The target is an OmpR/PhoB-type domain-containing protein from Sulfitobacter, and the binder is a small protein of 76 residues.

Target sequence: MRALPATEESWDVEAYIALRAGLTTSEAQIMRVLFAHDGKIVTRDALSLAVECRPWRYGDRKFDVHVAKIRKKFAQTFASGISVKTIRSSGYMLTTEALGTFNEI
Starting binder sequence: QIVVNLILLFLLIMIRRLPKLSEKERKREVRETVEIFDEISGSPKKAIEFAENFAEKYGINPEKYKKIIERFKKLQ

Co-folded model of the target and the binder:
Amino acid sequence: MRALPATEESWDVEAYIALRAGLTTSEAQIMRVLFAHDGKIVTRDALSLAVECRPWRYGDRKFDVHVAKIRKKFAQTFASGISVKTIRSSGYMLTTEALGTFNEI
Amino acid sequence: QIVVNLILLFLLIMIRRLPKLSEKERKREVRETVEIFDEISGSPKKAIEFAENFAEKYGINPEKYKKIIERFKKLQ
């Protein structure tokens, strides 16, 4: 289903990236948190607090699973233009480095 | 098709980061960009033309812009 937003309040960049890539609601929530951190590392605990309002429980693989799916969908839609890196022992970060100009506007 | 998606991604990220736009103006630019990309039906030539006009409108460095477009062309 490719429904365009009906109101001005629904038109934002993150929403369209999520729509184009076919992200689920849960995947889009995670992607929005990563986007808000502007390429900085987001711990699993920070994600859990932002998305579920509680600390991450050690051994919970939910975010690892969602990030893997986001990565695959981004690769299928945007190739290397955008991805989510897993930073061992630290968390995740959104990267758009392959586009090369985002820091130069 | 990948090239068109990359150009769209590039434009959306640029709209998000343009400092002089109000939130209402950002949403308008997103809407207009998406609507145009739906109309061009995956044409890389039309997508590149729109991106060139966008860069001129907002004063984006043309040397860096052309390098990015060439990288998009090579990502197939």

Structures and outcomes here are computed, not measured: each variant is judged by how favorably a structure prediction model rates its interface beside that of the best design so far, called the template, and whether any of these designs really binds is unknown.

The first variant makes one change, Leu9Asp, in the binder's first helix. In the template, which is the starting design, Leu9 sits among the target's Ile17, Phe78, Gly81, Ile82 and Leu99. With aspartate there, the variant is a far poorer predicted binder, and the template stays as it is. The model finds no placement it trusts, so there are no new contacts to read. The likely reason is charge: aspartate is negative and prefers water, while the surroundings Leu9 occupies are mostly greasy.

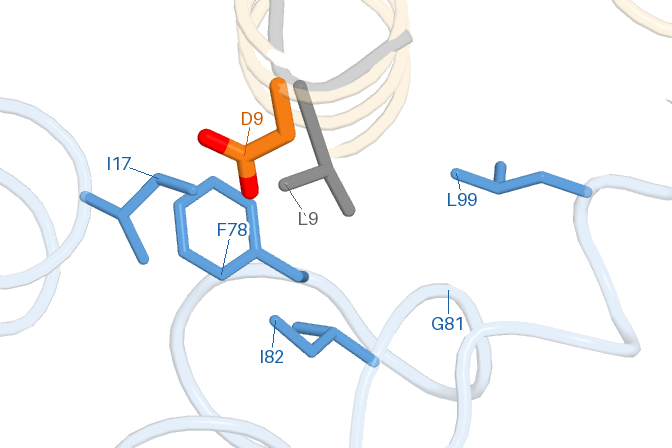
Leu9Asp in the binder, with the old side chain gray, the new one orange and the target's Ile17, Phe78, Gly81, Ile82 and Leu99 blue; the variant is laid onto the template's pose. Only one of the repeated predictions is pictured each time, with dashes for its possible hydrogen bonds; a bond that most other predictions lack is treated as absent in the text.

The next variant combines Ile13Leu in helix 1 with Lys24Pro and Arg31Ala in helix 2. Ile13 touches the target's Phe35 and Phe102, Arg31 lies against the target's Trp11, and Lys24 has no steady contact. Predicted affinity is about the same as the template's, so nothing is carried forward. Leu13 keeps Phe35, swaps Phe102 for Thr96 and Leu99, and remains in greasy company. Ala31 loses Trp11 and only grazes Tyr16, as expected of so short a side chain. Gains and losses may offset each other, but the three changes can't be separated.

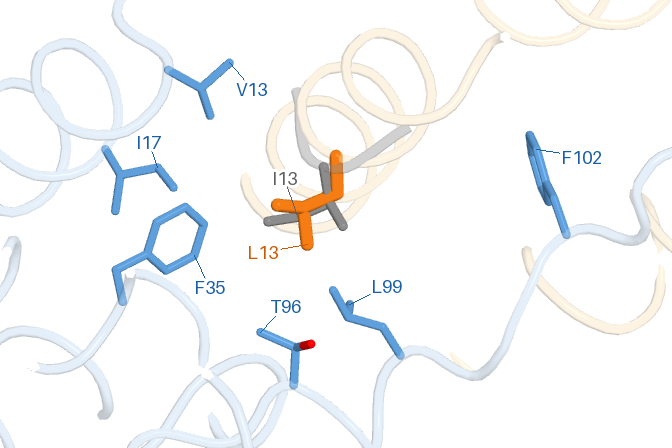
Ile13Leu in the binder, near the target's Val13, Ile17, Phe35, Thr96, Leu99 and Phe102.

Three changes come together again: Asn5Tyr and Leu12Val in helix 1, and Val30Lys in helix 2. The side chain of Asn5 hydrogen-bonds to the target's Arg20 and to the backbone of its Thr77, and also touches Phe78. Leu12 rests on the target's Val13 and Tyr16, and Val30 on its Trp11. This variant scores far below the template, which is kept. Again no trustworthy pose emerges. Tyrosine can't reproduce asparagine's compact amide, and valine is smaller than leucine, but this variant alone doesn't show which change does the harm.

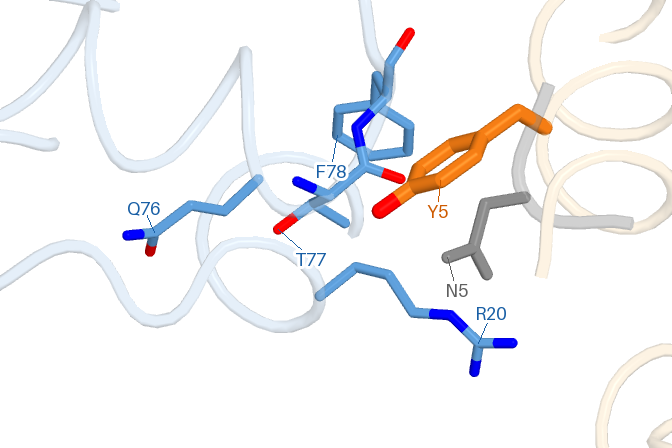
Asn5Tyr in the binder, near the target's Arg20, Gln76, Thr77 and Phe78, with the variant laid onto the template's pose.

Lys64Ile is a single change in helix 4. Lys64 forms a salt bridge with the target's Glu104 and lies along it. Removing that charge pair leaves the variant ranking about level with the template, which doesn't change. Ile64 still touches Glu104, now without an opposite charge to offer. A salt bridge at a water-exposed edge often contributes little, which may be why its loss hardly registers.

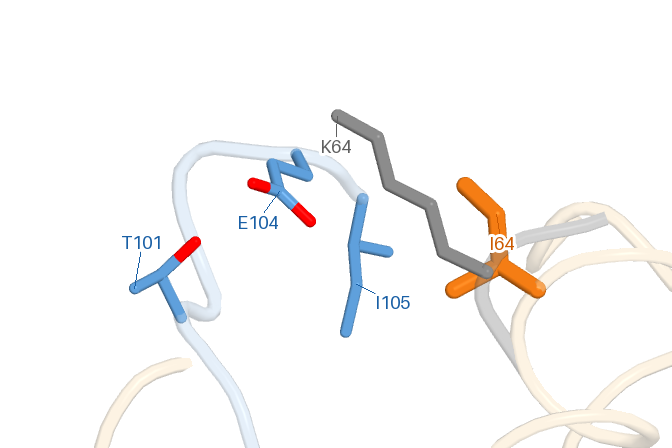
Lys64Ile in the binder, near the target's Thr101, Glu104 and Ile105.

Val30Arg is a single change in helix 2, at a position where valine touches the target's Trp11. The variant is predicted to bind more tightly than the template, so it becomes the new template. Arg30 still lies against Trp11, and the whole pose shifts: the backbone of Asn5 now hydrogen-bonds to the target's Tyr16, while Leu8 lets go of Arg20 and Met14 of Ile105. Arginine's long side chain, with its flat charged end, can cover an aromatic ring more fully than valine can. That is a plausible reason, though the shift in pose may matter as much.

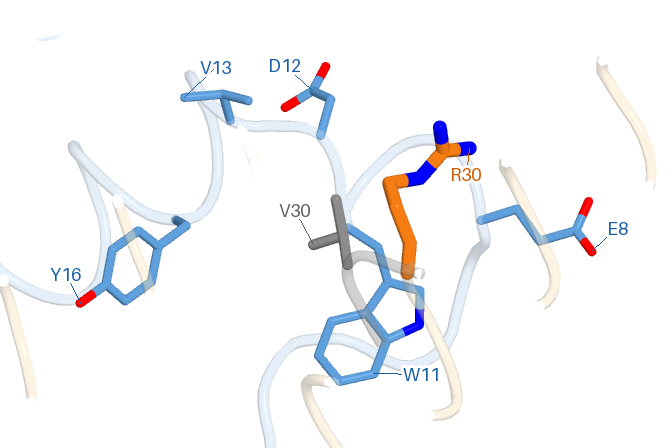
Val30Arg in the binder, near the target's Glu8, Trp11, Asp12, Val13 and Tyr16.

Asp38Leu changes an acidic residue in helix 2. In the current template Asp38 touches the target's Ala3; in the starting design it made salt bridges with the target's Arg2 and Arg20. With leucine there, predicted affinity is far lower, and the template stands. The model offers no dependable pose, so the new contacts are unknown. A likely reason is the loss of a negative charge close to the target's positively charged arginines.

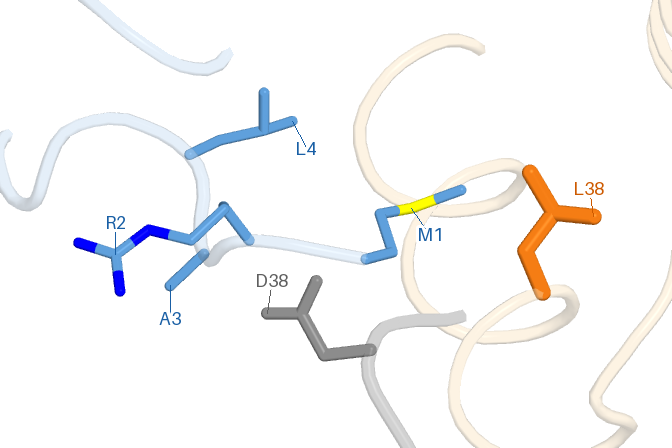
Asp38Leu in the binder, near the target's Met1, Arg2, Ala3 and Leu4, with the variant laid onto the template's pose.

Leu9Ile returns to the position of the first variant with a much gentler change. Leu9 now touches the target's Tyr16, Ile17, Phe78, Ile82 and Leu99. The variant ranks worse than the template, though the drop is smaller than with aspartate, and the change is dropped. Ile9 keeps Tyr16, Ile17 and Phe78 but loses Ile82 and Leu99. Isoleucine is as greasy as leucine but branches closer to the backbone, so shape, not polarity, is the probable difference.

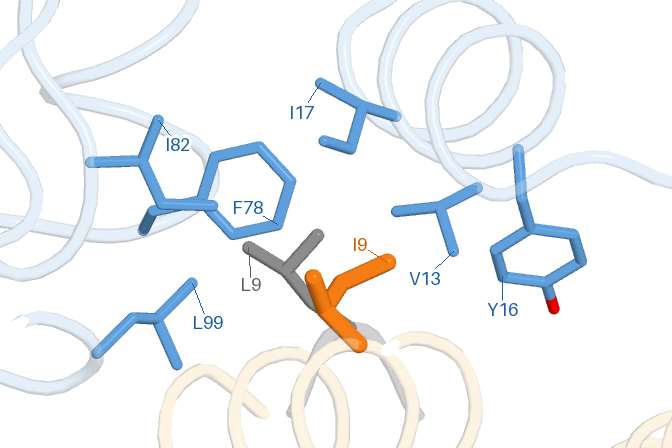
Leu9Ile in the binder, near the target's Val13, Tyr16, Ile17, Phe78, Ile82 and Leu99.

The next variant joins Ile2Leu and Phe10Gln in helix 1 with Arg30Gln in helix 2. Ile2 touches the target's Phe78, Phe10 touches its Leu99 and Phe102, and Arg30 covers its Trp11. The variant is a far poorer predicted binder, and the template is unchanged. Leu2 and Gln10 make only glancing contact, while Gln30 gains a hydrogen bond to Trp11 and touches Val13 too. The pose also shifts, and Asn5 loses its backbone hydrogen bond to Tyr16. Polar glutamine in place of phenylalanine against greasy neighbors is a reasonable suspect, but nothing here isolates it.

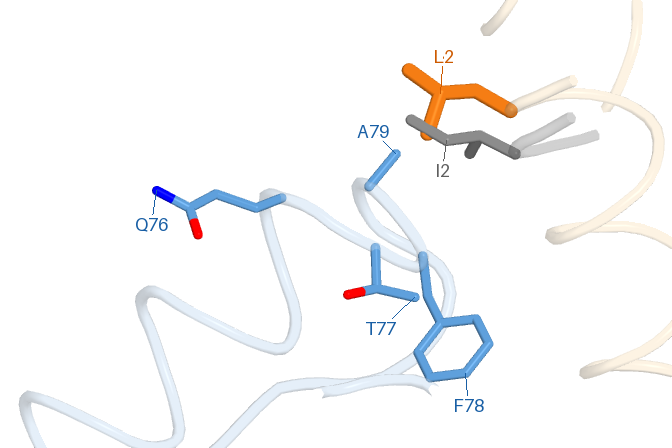
Ile2Leu in the binder, near the target's Gln76, Thr77, Phe78 and Ala79.

Val34Tyr in helix 2 is now combined with Lys64Ile and Arg71Phe in helix 4. Val34 touches the target's Leu4 and Trp11. Lys64 lies on Thr101 and hydrogen-bonds to its backbone, and Arg71 hydrogen-bonds to the backbone of Ala98. The variant scores above the template and replaces it, with all three changes carried forward. Tyr34 keeps both neighbors and adds a side-chain hydrogen bond to the backbone of Trp11. Ile64 touches Thr101 and Glu104, and Phe71 spreads over Gly81, Ala98 and Leu99. More greasy and aromatic surface may help. Lys64Ile made little difference when tried alone on the starting design, but how the credit divides here is unknown.

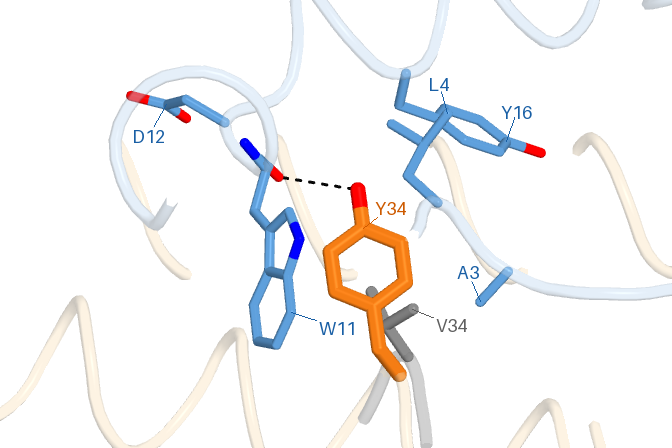
Val34Tyr in the binder, near the target's Ala3, Leu4, Trp11, Asp12 and Tyr16.

Ile2Met and Leu8Thr in helix 1 are tried with Glu63Gln in helix 4. Ile2 touches the target's Phe78, Leu8 touches its Tyr16, and Glu63 has no steady partner. Predicted affinity is lower than the template's, so none of the three is kept. Met2 moves to Ala79, Thr8 stays on Tyr16, and Gln63 still touches nothing steadily. Elsewhere, the binder's Glu35 ends up near the target's Glu8, a pairing of like charges that may add to the cost. The trio leaves the cause open.

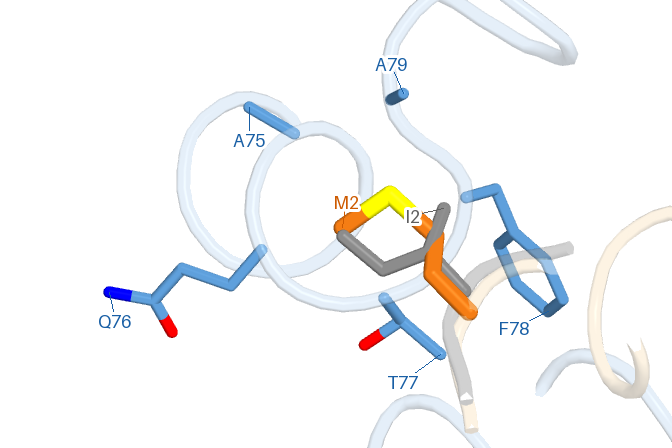
Ile2Met in the binder, near the target's Ala75, Gln76, Thr77, Phe78 and Ala79.

Ile13Leu comes back, this time with Leu75Tyr in helix 4. Ile13 now touches only the target's Phe102, and Leu75 merely brushes Ala79. The pair is a better predicted binder than the template, and both changes carry forward. Leu13 reaches Val13, Phe35, Thr96 and Leu99, and Tyr75 settles on Ala79. Arg17 also gains a hydrogen bond to Thr96. Fuller greasy contact fits the result, but the two changes share the credit.

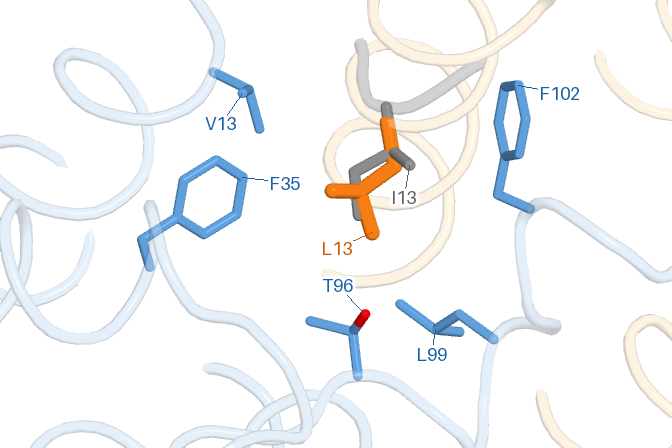
Ile13Leu in the binder, near the target's Val13, Phe35, Thr96, Leu99 and Phe102.

Ile2Met in helix 1 is paired with Ile60Val in a binder loop. Ile2 only skims the target's Gln76, Thr77, Phe78 and Ala79, and Ile60 has no steady contact. The variant is predicted to bind about as tightly as the template, which stays. Met2 takes a firmer hold on Gln76 and Ala79, while Val60 still touches nothing steadily. Both swaps exchange one greasy side chain for another at lightly used positions, so a small effect is unsurprising.

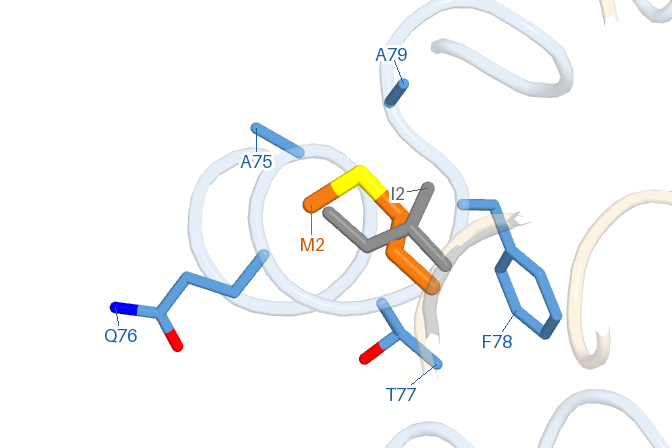
Ile2Met in the binder, near the target's Ala75, Gln76, Thr77, Phe78 and Ala79.

Leu8Thr now stands alone. Leu8 touches the target's Tyr16. The variant ranks far worse than the template, and the change is rejected. Thr8 still touches Tyr16, and Tyr34 and Phe37 even gain contacts with Tyr16 and Arg20, so the contact list doesn't explain so large a drop. Threonine is smaller and more polar than leucine, which may weaken the greasy packing. This result also makes Leu8Thr a likely contributor to the earlier loss alongside Ile2Met and Glu63Gln.

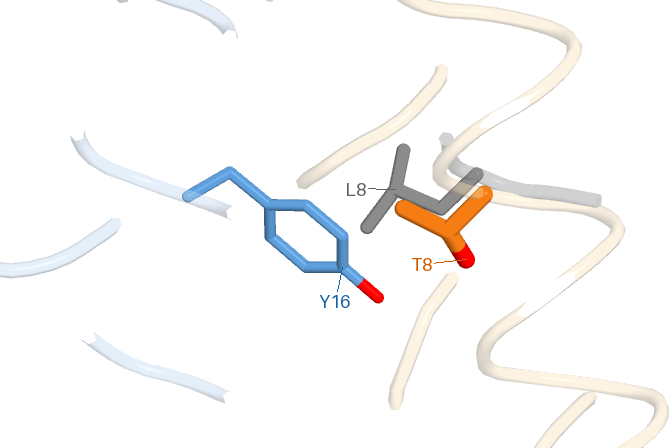
Leu8Thr in the binder, near the target's Tyr16.

Lys20His and Ile60Val both fall in binder loops, and neither original residue has a steady contact with the target. Predicted affinity is about equal to the template's, so the template remains. His20 still touches nothing steadily, and Val60 just grazes Ile105. Changes this far from the main contacts have little to disturb.

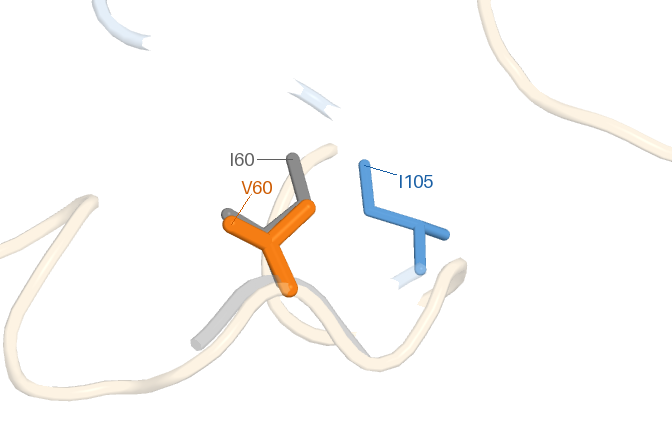
Ile60Val in the binder, near the target's Ile105.

Leu6Tyr is a single change in helix 1, where Leu6 touches the target's Phe78. The variant scores far below the template, which is retained. Tyr6 leaves Phe78 for Gly81, Leu9 and Ile68 both lose Leu99, and Tyr34 loses its hydrogen bond to the backbone of Trp11. Tyrosine is bulkier than leucine and carries a polar hydroxyl, so it probably doesn't fit the space leucine fills.

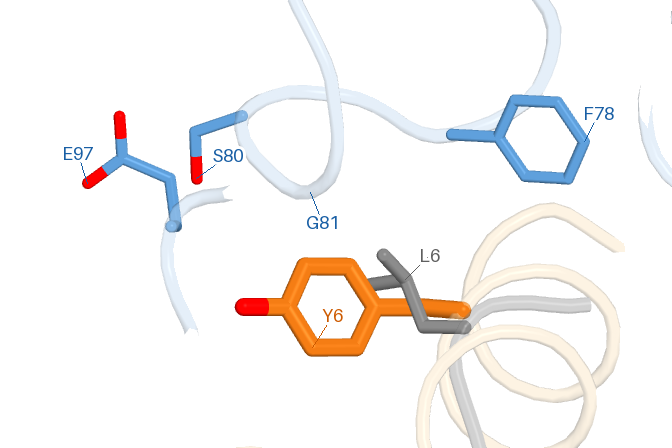
Leu6Tyr in the binder, near the target's Phe78, Ser80, Gly81 and Glu97.

Phe37Met is a change in helix 2, at a residue with no steady contact. The variant ranks level with the template, and nothing is carried forward. Met37 now touches the target's Trp11, as does Arg30, but Tyr34 gives up its hydrogen bond to the Trp11 backbone. The new greasy contact and the lost hydrogen bond may roughly cancel.

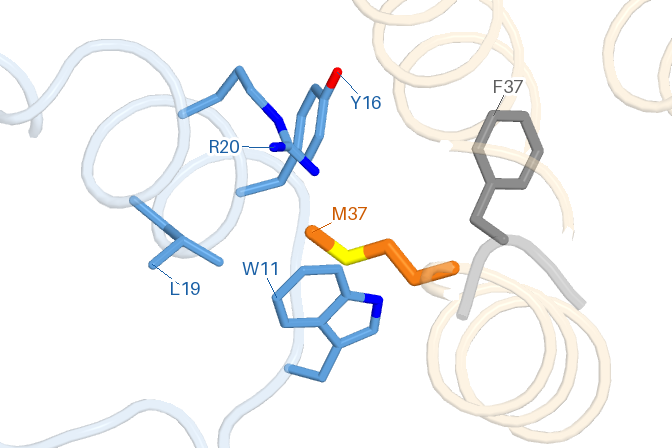
Phe37Met in the binder, near the target's Trp11, Tyr16, Leu19 and Arg20, with the old binder laid onto the new pose.

Arg16His in helix 1 joins Leu18Asn and Lys20His in the loop that follows. Arg16 forms a salt bridge with the target's Glu14, Leu18 touches its Ile105, and Lys20 has no steady contact. There is no clear change in predicted affinity, and the template stays. His16 gives up the salt bridge but rests on Val13 and Phe35, which may compensate. Asn18 barely meets Ile105, and His20 meets nothing steadily.

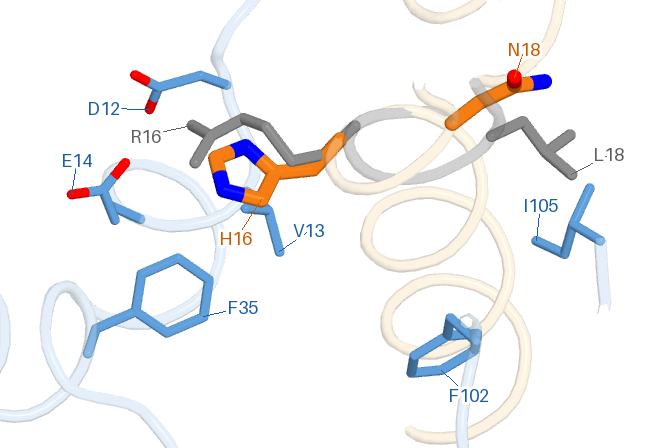
Arg16His and Leu18Asn in the binder, near the target's Asp12, Val13, Glu14, Phe35, Phe102 and Ile105.

Leu12Val, seen earlier in a group of three, is now tested alone. Leu12 touches the target's Val13 and Tyr16. The variant is predicted to bind far more weakly than the template, so leucine stays. Val12 keeps Val13 but no longer reaches Tyr16, and the salt bridges from Arg16 to Glu14 and from Arg17 to Asp38 disappear. Valine's shorter side chain is the simplest explanation. The change could by itself account for the earlier triple's large drop, leaving Asn5Tyr and Val30Lys unjudged.

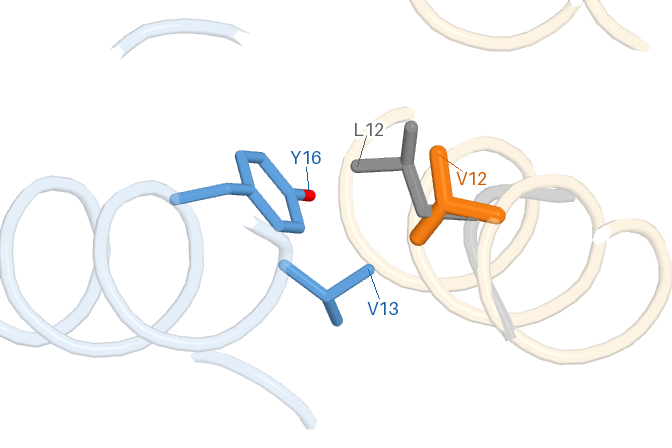
Leu12Val in the binder, near the target's Val13 and Tyr16.

The best design overall is therefore the template set by Ile13Leu and Leu75Tyr. It also carries Val30Arg, Val34Tyr, Lys64Ile and Arg71Phe, and it ranks far better than the starting design, with a confidently predicted interface.

Final binder sequence: QIVVNLILLFLLLMIRRLPKLSEKERKRERRETYEIFDEISGSPKKAIEFAENFAEKYGINPEIYKKIIEFFKKYQ

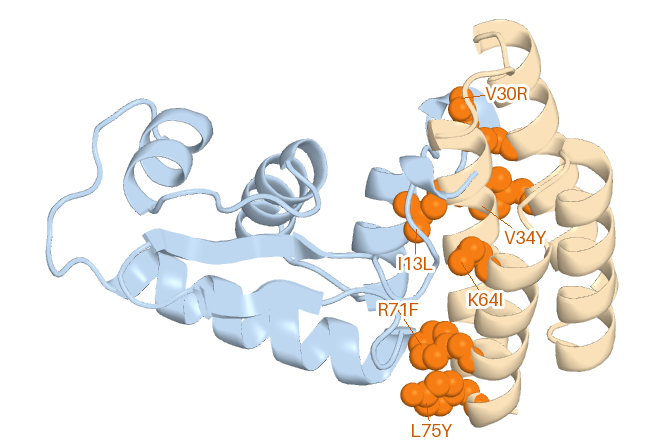
The whole final complex, with the target pale blue, the binder pale orange and the side chains that differ from the starting design shown as orange spheres.

What the predictions favor, above all, is a greasy first helix. Leucines at binder positions 6, 8, 9 and 12 face the target's Val13, Tyr16, Ile17, Phe78, Ile82 and Leu99, and every replacement tried alone there costs predicted affinity, usually a lot. The space seems particular about shape as well as polarity: avoid a charge at 9, a shorter side chain at 12, threonine at 8 and tyrosine at 6. Leucine at 13 looks suitable, though it was never tested alone. Phenylalanine at 10 and asparagine at 5 are sensible to keep, but their replacements failed only in company.

Helix 2 favors an acidic residue at 38, near the target's Arg2, and arginine at 30, by Trp11 and Asp12. Tyrosine at 34 adds a hydrogen bond to the Trp11 backbone. In helix 4, phenylalanine at 71 and tyrosine at 75 suit the surface around Ala79, Gly81 and Leu99. These last three arrived in groups, so their separate worth is uncertain.

Not every contact counts equally. Losing the salt bridge at 64 made little difference in the starting design, and the one at 16 also seems replaceable. Positions 2, 20, 37 and 60 tolerate the mild swaps that were tried without clear gain, so effort is better spent on the greasy core and the residues around Trp11.